# Substitutions in an antibody Fv against a bacterial cytoplasmic protein

The target is a cytoplasmic protein from the candidate phyla of bacteria, and the sequence shown may be a single domain of it. The site spans a set of strands and the neighboring helix and loop residues, mixing charged and hydrophobic side chains.

Target sequence: MPDRFFIGSCNLDLHVDSCQSLKDKRRIITSLKEKVKNRYNVAMCEFGDLSLWQRTRLGVVTCGNNKQHVDSSLKAVLDYIRKFRAISVVDFDIHVS

Starting antibody Fv: VH: QVQLQESGPGLVKPSETLSLTCTVSGFSVHNHIWHWVRQAPGKGLEWLGVIDSPDNTYYNTPFTSRLTISVDTSKNQFSLKLSSVTAADTAVYYCARISLHDQSHWGQGTLVTVSS VL: EIVLTQSPDFQSVTPKEKVTITCRASQSVSTYLHWYQQKPDQSPKLLIKHASTLLSGIPSRFSGSGSGTDFTLTINSLEAEDAATYYCQQLFSLPFTFGQGTKLEIK

The two are predicted to dock like this:
Amino acid sequence: MPDRFFIGSCNLDLHVDSCQSLKDKRRIITSLKEKVKNRYNVAMCEFGDLSLWQRTRLGVVTCGNNKQHVDSSLKAVLDYIRKFRAISVVDFDIHVS
Amino acid sequence: QVQLQESGPGLVKPSETLSLTCTVSGFSVHNHIWHWVRQAPGKGLEWLGVIDSPDNTYYNTPFTSRLTISVDTSKNQFSLKLSSVTAADTAVYYCARISLHDQSHWGQGTLVTVSS
Amino acid sequence: EIVLTQSPDFQSVTPKEKVTITCRASQSVSTYLHWYQQKPDQSPKLLIKHASTLLSGIPSRFSGSGSGTDFTLTINSLEAEDAATYYCQQLFSLPFTFGQGTKLEIK
Repeated sequence: MPDRFFIGSCNLDLHVDSCQSLKDKRRIITSLKEKVKNRYNVAMCEFGDLSLWQRTRLGVVTCGNNKQHVDSSLKAVLDYIRKFRAISVVDFDIHVS
Repeated sequence: QVQLQESGPGLVKPSETLSLTCTVSGFSVHNHIWHWVRQAPGKGLEWLGVIDSPDNTYYNTPFTSRLTISVDTSKNQFSLKLSSVTAADTAVYYCARISLHDQSHWGQGTLVTVSS
Repeated sequence: EIVLTQSPDFQSVTPKEKVTITCRASQSVSTYLHWYQQKPDQSPKLLIKHASTLLSGIPSRFSGSGSGTDFTLTINSLEAEDAATYYCQQLFSLPFTFGQGTKLEIK
């Protein structure tokens, strides 16, 4: 049987609510990233809007041997992030290859 | 190819509920954020709200008490209900996928008239 | 809520001329601003995403510029088919508001 390996990514555009400095944003986003990584087997980075107080772009990456399972894992991470009161999800994109 | 199509009654009586459905093909509705936008005759575009899961909606401030947006993943549809309508709610209603970083997709629009 | 104010409301223009439409935001939206074209009885059509990125299939005479609060849509050499209403929309923060529109007519 052929070996199967799938990589999934979720790009998120977040609005950071009631933020008044880059330090406020960093604290909020660091906390979010730690909570997600503690709960889910993913790698995460902040990759955009780095100089803005009110916005950030996060990347979430995972892998697996089943394409649908990778997709479902990323959707579960997205649903968890949506519950975070300090932020609002303003757009997202999920890709599995 | 992604396509969006609005459907629903074209005439609604005052004080009743306006109800529209957007049927999506080419994407799964639970994979994206979906928008409703309206345009009164001769007027500009008015953003109504979004949904990105059954429990995660945001409504424009004038509509928070009257507007409900919902999704039906089994039918690959999302819907709009606007309660207690008046003549001011007469408009063309659009469903849309509005992406920050990619292409957008709009339904063709459906005129809803609020009249006795 | 972020208010978008377009200028002008109306413009009657001669073919081949350069047309400039502005959109001013009540607070910064960074580059998260889209421009749409809408012809009578049609859905809005996205021309420019993210302030300045021209969509595939849109003529190169269209361009967008700006960031923060001040944005410009430019039609470098107007053609008759460009007679339409143009809208800006911000996607920086909810609610995702539209400008009031700019109607272009051919002289």

All structures here are modeled, so every effect on binding should be read as a prediction rather than a measurement.

Each trial makes one substitution in the template, meaning the best design so far. Antibody residues are marked heavy or light and numbered sequentially along each chain, without a standard antibody scheme.

## 1. Heavy His30 to glutamine

Heavy His30, in CDR-H1, rests against Lys75 on a target helix and forms a hydrogen bond with it. What does glutamine in place of His30 do?

The substitution is predicted to be neutral, and the template stays. Glutamine keeps both the hydrogen bond and the packing, so its amide appears to be an adequate stand-in for the histidine ring.

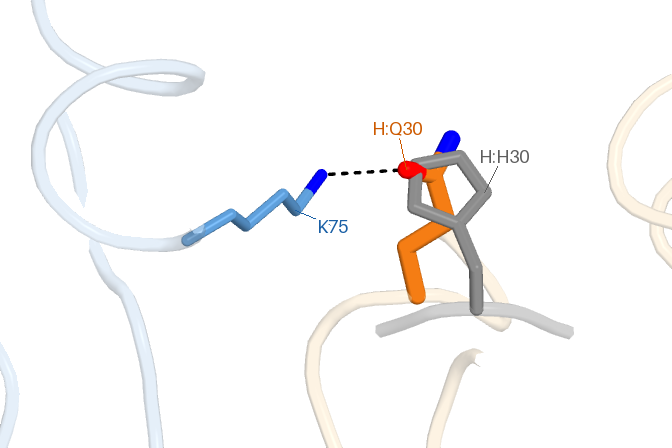
Glutamine (orange) in place of heavy His30 (gray), with target Lys75 (blue). Dashes in these pictures mark polar contacts in a single prediction; a bond that most other predictions lack is treated as absent in the text.

## 2. Light Leu91 to tryptophan

In CDR-L3, light Leu91 makes a backbone hydrogen bond to target Arg55. How does the design fare with tryptophan in place of Leu91?

The predicted effect is neutral, so leucine remains. Tryptophan preserves the bond, which needs no particular side chain, and also reaches target Val90. The added hydrophobic contact brings no evident advantage from this position.

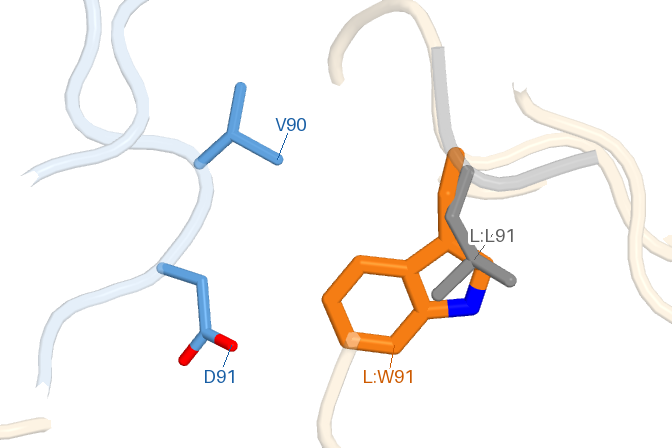
Tryptophan in place of light Leu91, with target Val90 and Asp91.

## 3. Light Leu94 to phenylalanine

Light Leu94, further along CDR-L3, has no lasting contact with the target. What follows from phenylalanine in place of Leu94?

This substitution is predicted to be beneficial, and it enters the template. The ring lies against target Val90, while neighboring light Ser93 now meets target His15. The larger, flatter side chain probably spans a gap to the target strands that leucine leaves open.

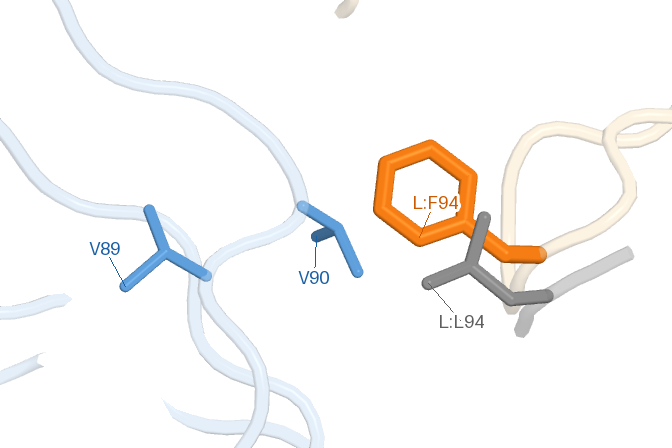
Phenylalanine in place of light Leu94, with target Val89 and Val90.

## 4. Heavy Leu100 to proline

Heavy Leu100, in CDR-H3, sits against target Asp13 and Asp91 and has a backbone hydrogen bond to the latter. What happens with proline in place of Leu100?

The prediction is neutral, and leucine is retained. Proline still touches Asp91 but loses the Asp13 contact and the hydrogen bond, consistent with its lack of a backbone NH. Heavy Ser99 gains a hydrogen bond to Asp91, which may compensate.

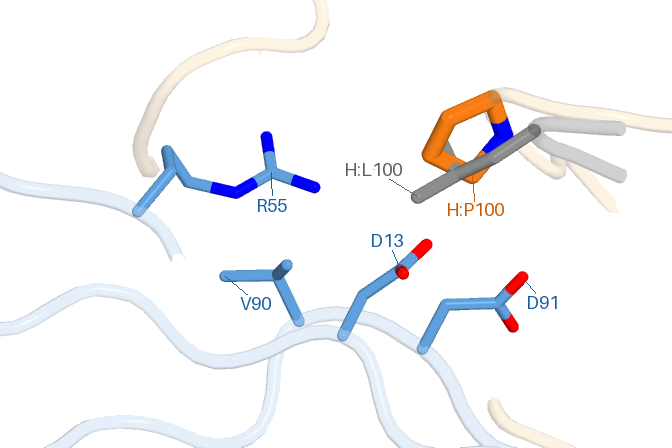
Proline in place of heavy Leu100, with target Asp13, Arg55, Val90 and Asp91.

## 5. Heavy Asn31 to isoleucine

A hydrogen bond links heavy Asn31, in CDR-H1, to target Lys75. What is the effect of isoleucine in place of Asn31?

It is predicted to be neutral and is not carried forward. Isoleucine gives up the hydrogen bond and instead packs against target Lys75 and Ile94. The polar and nonpolar arrangements seem to be of similar value.

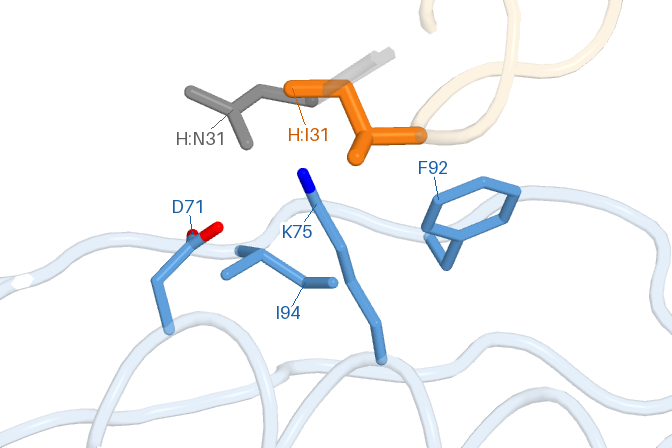
Isoleucine in place of heavy Asn31, with target Asp71, Lys75, Phe92 and Ile94.

## 6. Light Tyr32 to phenylalanine

Light Tyr32, in CDR-L1, hydrogen-bonds to target Asp49 and lies against both Asp49 and Arg55. How does phenylalanine in place of Tyr32 compare?

The predicted effect is neutral, and tyrosine stays. The hydrogen bond goes with the hydroxyl, but the ring keeps its packing and adds target Leu52. Elsewhere, heavy Asn31 gains packing and a backbone hydrogen bond with target Ile94, while heavy Leu100 stops packing against target Asp91. These gains and losses may cancel.

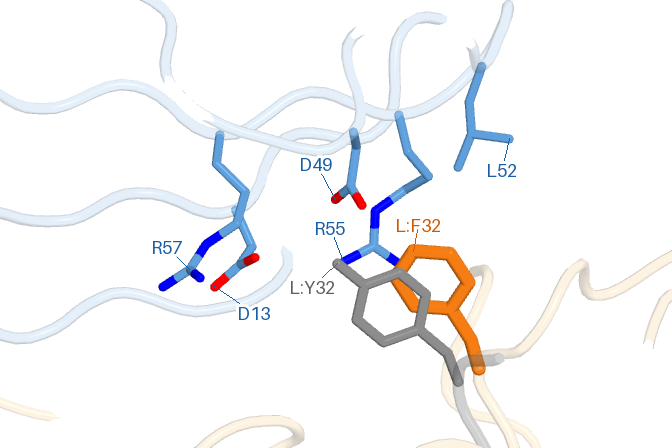
Phenylalanine in place of light Tyr32, with target Asp13, Asp49, Leu52, Arg55 and Arg57.

## 7. Light Ser93 to aspartate

Light Ser93, in CDR-L3, touches His15 on a target strand. What comes of aspartate in place of Ser93?

The predicted effect is positive, making this the new template. Aspartate forms a hydrogen bond with His15, and a carboxylate is a natural acceptor for a histidine NH. Light Phe94 also reaches His15, light Phe92 meets target Leu52, and heavy Ser99 bonds to target Asp91. Meanwhile, target Lys75 loses its packing with heavy His30 and its bond with heavy Asn31. Firmer anchoring of CDR-L3 plausibly outweighs those losses.

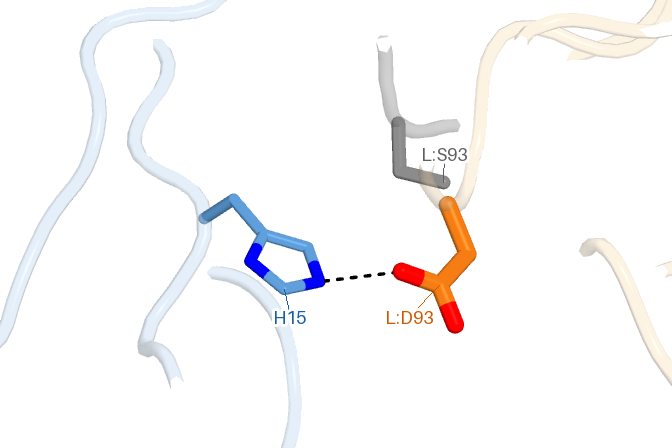
Aspartate in place of light Ser93, with target His15.

## 8. Heavy His32 to glutamine

Heavy His32, in CDR-H1, only grazes target Phe92. Does glutamine in place of His32 alter the prediction?

The substitution is predicted to be neutral, leaving the template unchanged. Glutamine makes the same marginal contact, which suggests that neither side chain contributes much to the interface.

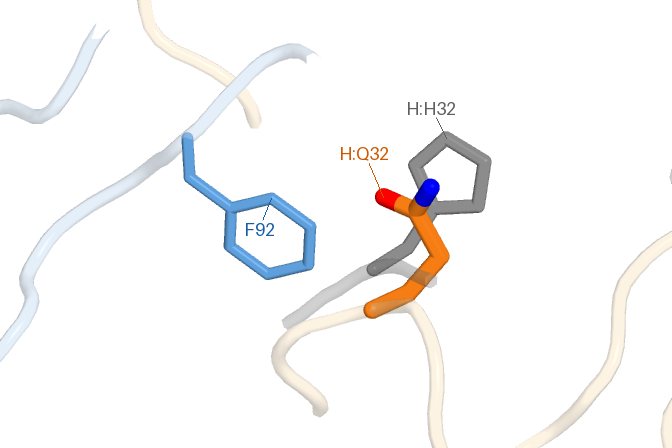
Glutamine in place of heavy His32, with target Phe92.

## 9. Light Phe94 to leucine

In the current template, light Phe94 rests against target His15 and Ser88. What does leucine in place of Phe94 do, now that light Asp93 is beside it?

The predicted effect is strongly negative, so phenylalanine stays. Leucine again finds no stable contact. Heavy Ser99 loses its bond to target Asp91, and light Phe92 leaves target Leu52, although heavy His30 gains contacts with target Asp71 and Lys75. Together with trial 3, this suggests that the aromatic ring helps seat the antibody on the strands.

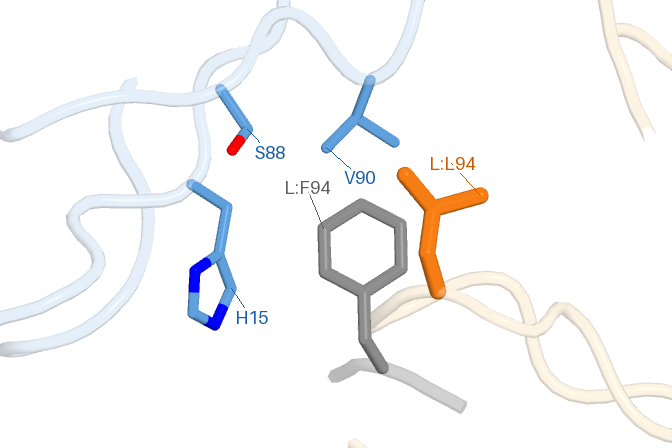
Leucine in place of light Phe94, with target His15, Ser88 and Val90.

## 10. Heavy Asn56 to serine

Heavy Asn56, in CDR-H2, lies just within reach of target Arg82. What happens with serine in place of Asn56?

A neutral effect is predicted, and asparagine remains. The shorter serine has no persistent target contact, but there is probably little to lose at this position in this template.

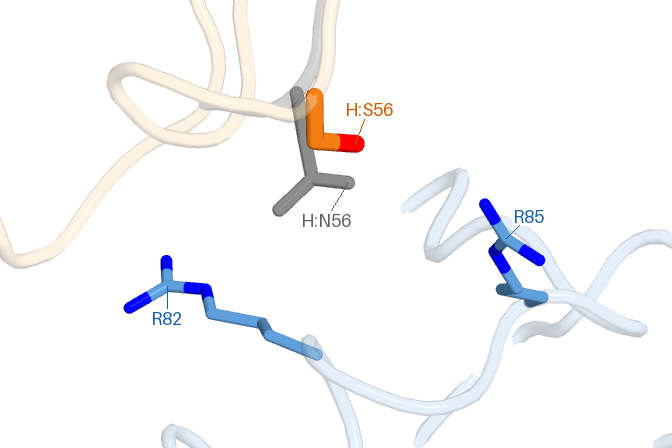
Serine in place of heavy Asn56, with target Arg82 and Arg85.

## 11. Light Phe92 to leucine

Light Phe92, in CDR-L3, lies against target Leu52, Gln54 and Arg55, with a backbone hydrogen bond to Arg55. How does leucine in place of Phe92 fare?

It is predicted to be neutral, and the template keeps phenylalanine. Leucine no longer reaches Leu52 or Gln54, yet it holds both the packing and the bond with Arg55. Those may be the interactions that matter most here.

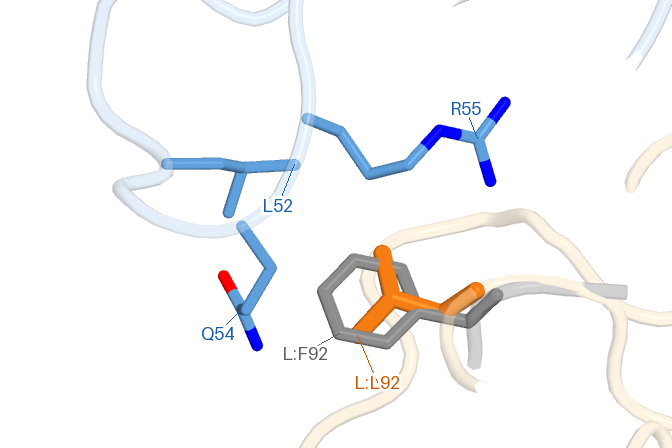
Leucine in place of light Phe92, with target Leu52, Gln54 and Arg55.

## 12. Light Ser30 to arginine

Light Ser30, in CDR-L1, brushes Leu52 in a target loop. What results from arginine in place of Ser30?

This substitution is predicted to be strongly deleterious and is dropped. Arginine packs against Leu52, and the contacts do not explain the decline. One possibility is that a long, charged side chain is costly to accommodate beside a hydrophobic residue without a salt bridge in return.

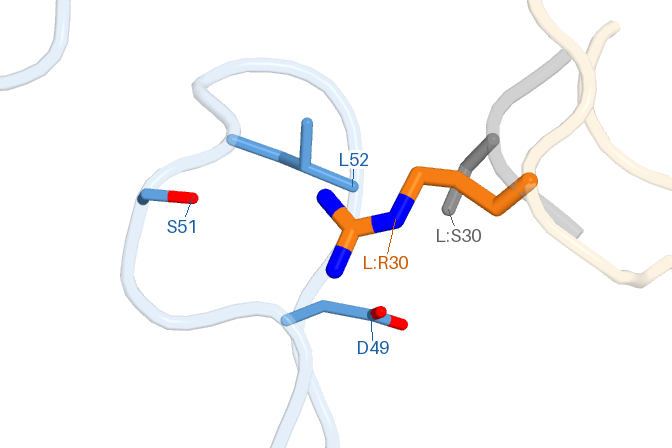
Arginine in place of light Ser30, with target Asp49, Ser51 and Leu52.

## 13. Heavy Asp52 to methionine

Heavy Asp52, in CDR-H2, engages target Arg82 through a salt bridge, packing and a backbone hydrogen bond. What is the effect of methionine in place of Asp52?

The predicted effect is positive, and methionine joins the template. The backbone bond survives, while the side chain trades the salt bridge for packing along target Ser88, Val89 and Val90. Heavy Asn56 gains a hydrogen bond to Ser88. Heavy His101 settles against target Asp91 and Phe92 and loses its bond to target Arg57. Covering the valines with a flexible, nonpolar side chain is probably worth more than the ion pair, whose charges must shed water to meet.

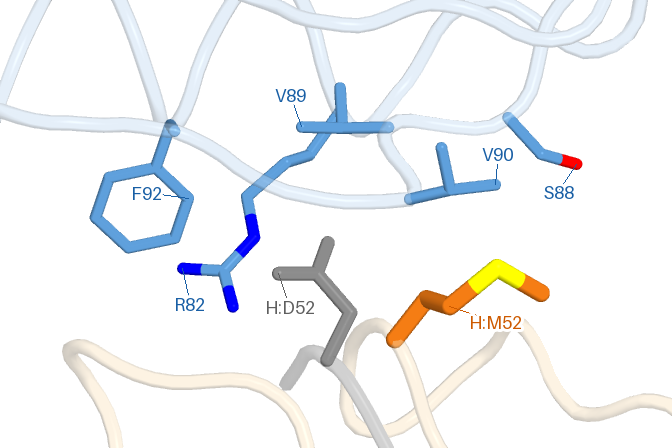
Methionine in place of heavy Asp52, with target Arg82, Ser88, Val89, Val90 and Phe92.

## 14. Heavy His101 to arginine

Heavy His101, in CDR-H3, hydrogen-bonds to target Asp13, makes a backbone bond to Asp91, and lies along target Asp91, Phe92 and Asp93. What does arginine in place of His101 bring?

The prediction is neutral, so histidine stays. Arginine keeps the backbone bond and the packing, adds target Asn11, and forms salt bridges with Asp13 and Asp93. It also comes close to target Arg57, where repulsion between positive charges may offset the gains.

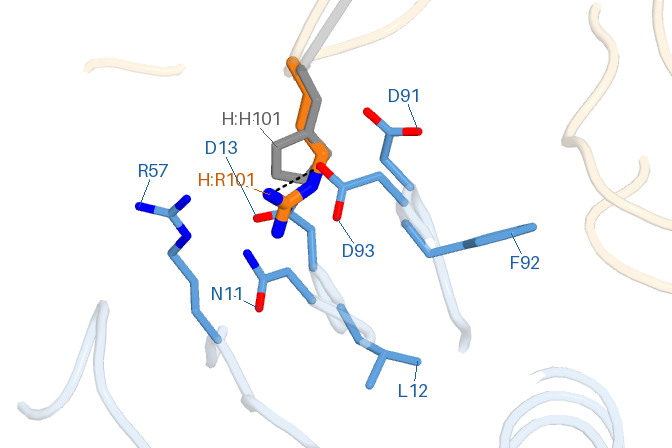
Arginine in place of heavy His101, with target Asn11, Asp13, Arg57, Asp91, Phe92 and Asp93.

## 15. Light Phe92 to leucine, with heavy Met52

Light Phe92 still contacts target Leu52, Gln54 and Arg55. Does leucine in place of Phe92 behave differently in a template carrying heavy Met52?

Once more it is predicted to be neutral and is not adopted. Leucine retains only the packing and backbone bond with Arg55, and heavy His101 slips away from target Phe92. The repeat supports the idea that this light-chain position does not require an aromatic ring.

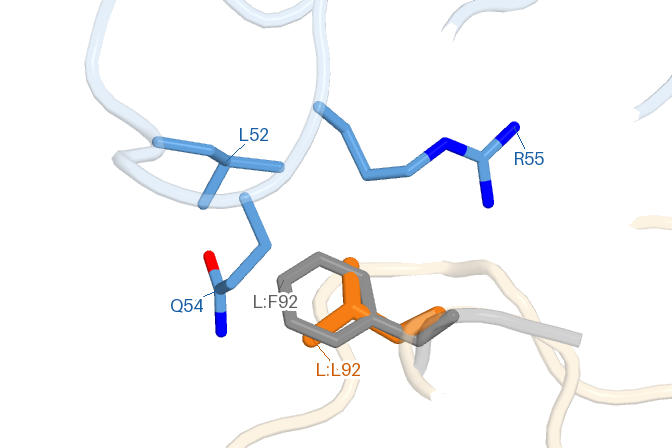
Leucine in place of light Phe92, with target Leu52, Gln54 and Arg55.

## 16. Heavy Ser99 to alanine

Heavy Ser99, in CDR-H3, forms a hydrogen bond with target Asp91. What follows from alanine in place of Ser99?

The predicted effect is neutral, and serine is kept. Lacking the hydroxyl, alanine only skims Asp91. Heavy His101 loses its packing along target Asp91, Phe92 and Asp93 but regains a hydrogen bond to target Arg57. The loop seems to have an alternative arrangement of similar worth.

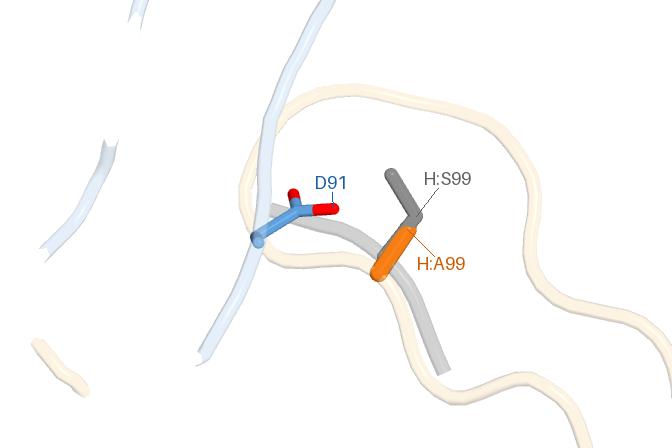
Alanine in place of heavy Ser99, with target Asp91.

## 17. Light Phe92 to glutamate

Light Phe92 sits against target Leu52, Gln54 and the positively charged Arg55, to which it also makes a backbone hydrogen bond. How does glutamate in place of Phe92 fare?

A strongly negative effect is predicted, and the template stands. Glutamate touches Arg55 but forms no salt bridge and loses the backbone bond. The Leu52 and Gln54 contacts also go, as does that between heavy His101 and target Phe92, but leucine sheds these without a predicted penalty. The likelier causes are the missing backbone bond and the cost of putting a charge where a nonpolar group sits.

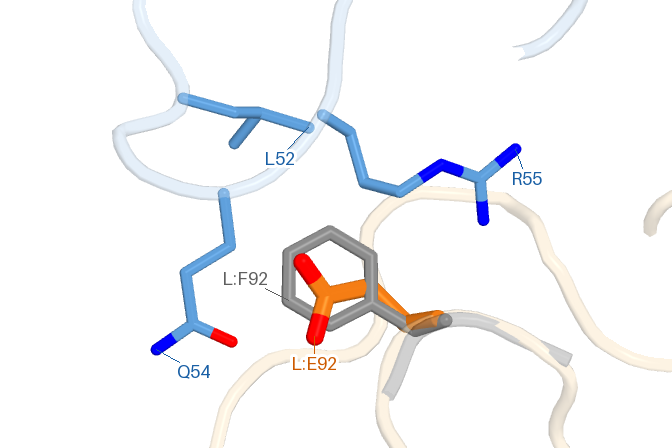
Glutamate in place of light Phe92, with target Leu52, Gln54 and Arg55.

## 18. Heavy Asn31 to glutamine

Heavy Asn31 now makes only glancing contact with target Lys75 and Phe92. What does glutamine in place of Asn31 do?

It is predicted to be neutral, and asparagine stays. The longer side chain rests against Lys75, and heavy His101 gains packing with target Asp13. As with isoleucine in trial 5, packing from this position appears to matter little.

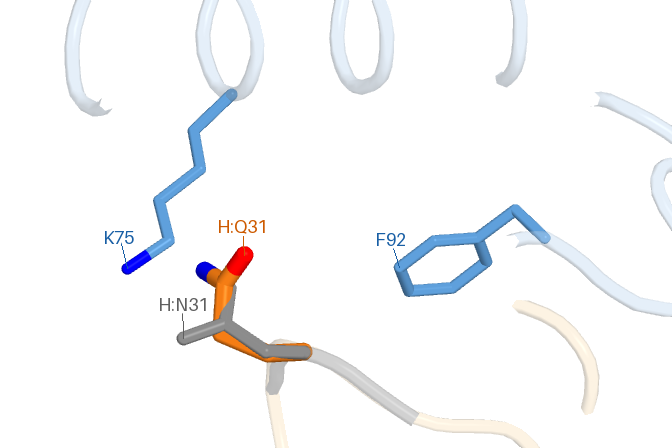
Glutamine in place of heavy Asn31, with target Lys75 and Phe92.

## What this target wants from a binder

The best design overall is the template from trial 13: VH: QVQLQESGPGLVKPSETLSLTCTVSGFSVHNHIWHWVRQAPGKGLEWLGVIMSPDNTYYNTPFTSRLTISVDTSKNQFSLKLSSVTAADTAVYYCARISLHDQSHWGQGTLVTVSS VL: EIVLTQSPDFQSVTPKEKVTITCRASQSVSTYLHWYQQKPDQSPKLLIKHASTLLSGIPSRFSGSGSGTDFTLTINSLEAEDAATYYCQQLFDFPFTFGQGTKLEIK

It carries phenylalanine in place of light Leu94, aspartate in place of light Ser93, and methionine in place of heavy Asp52. Relative to the start, their combined predicted effect is strongly positive, and the interface is modeled with confidence.

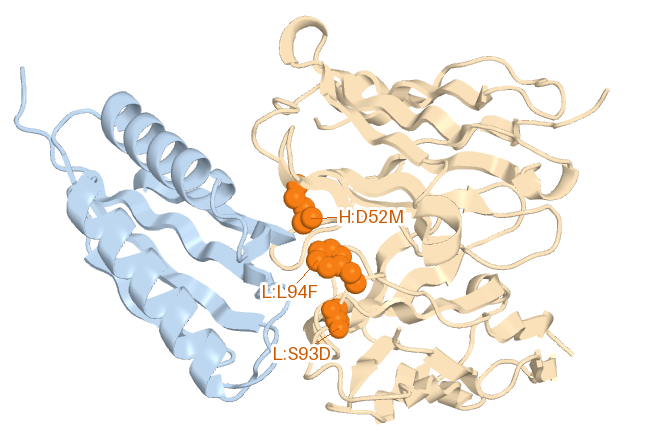
The final complex, with the target in pale blue, the antibody in pale orange, and side chains that differ from the start as orange spheres.

The predictions favor hydrophobic cover for the target strand around Val90, supplied by heavy Ile33, heavy Met52, light Phe94 and light Phe96. Phenylalanine is preferred to leucine at light 94, and methionine to a salt-bridging aspartate at heavy 52. Heavy Ile33 and light Phe96 are never varied, so their roles rest on modeled contacts alone.

Around that patch, the predictions favor aspartate at light 93 as a partner for target His15, and a nonpolar residue at light 92, either phenylalanine or leucine, that preserves the backbone bond to target Arg55. CDR-H3 meets the acidic target residues Asp13, Asp91 and Asp93 and tolerates each substitution tried at heavy 99 to 101. Those tried at heavy 30 to 32, heavy 56, light 32 and light 91 likewise make little predicted difference.

The choices to avoid, on these predictions, are leucine at light 94, glutamate at light 92 and arginine at light 30. An opposite charge nearby on the target is not enough to make a charged substitution favorable in these models.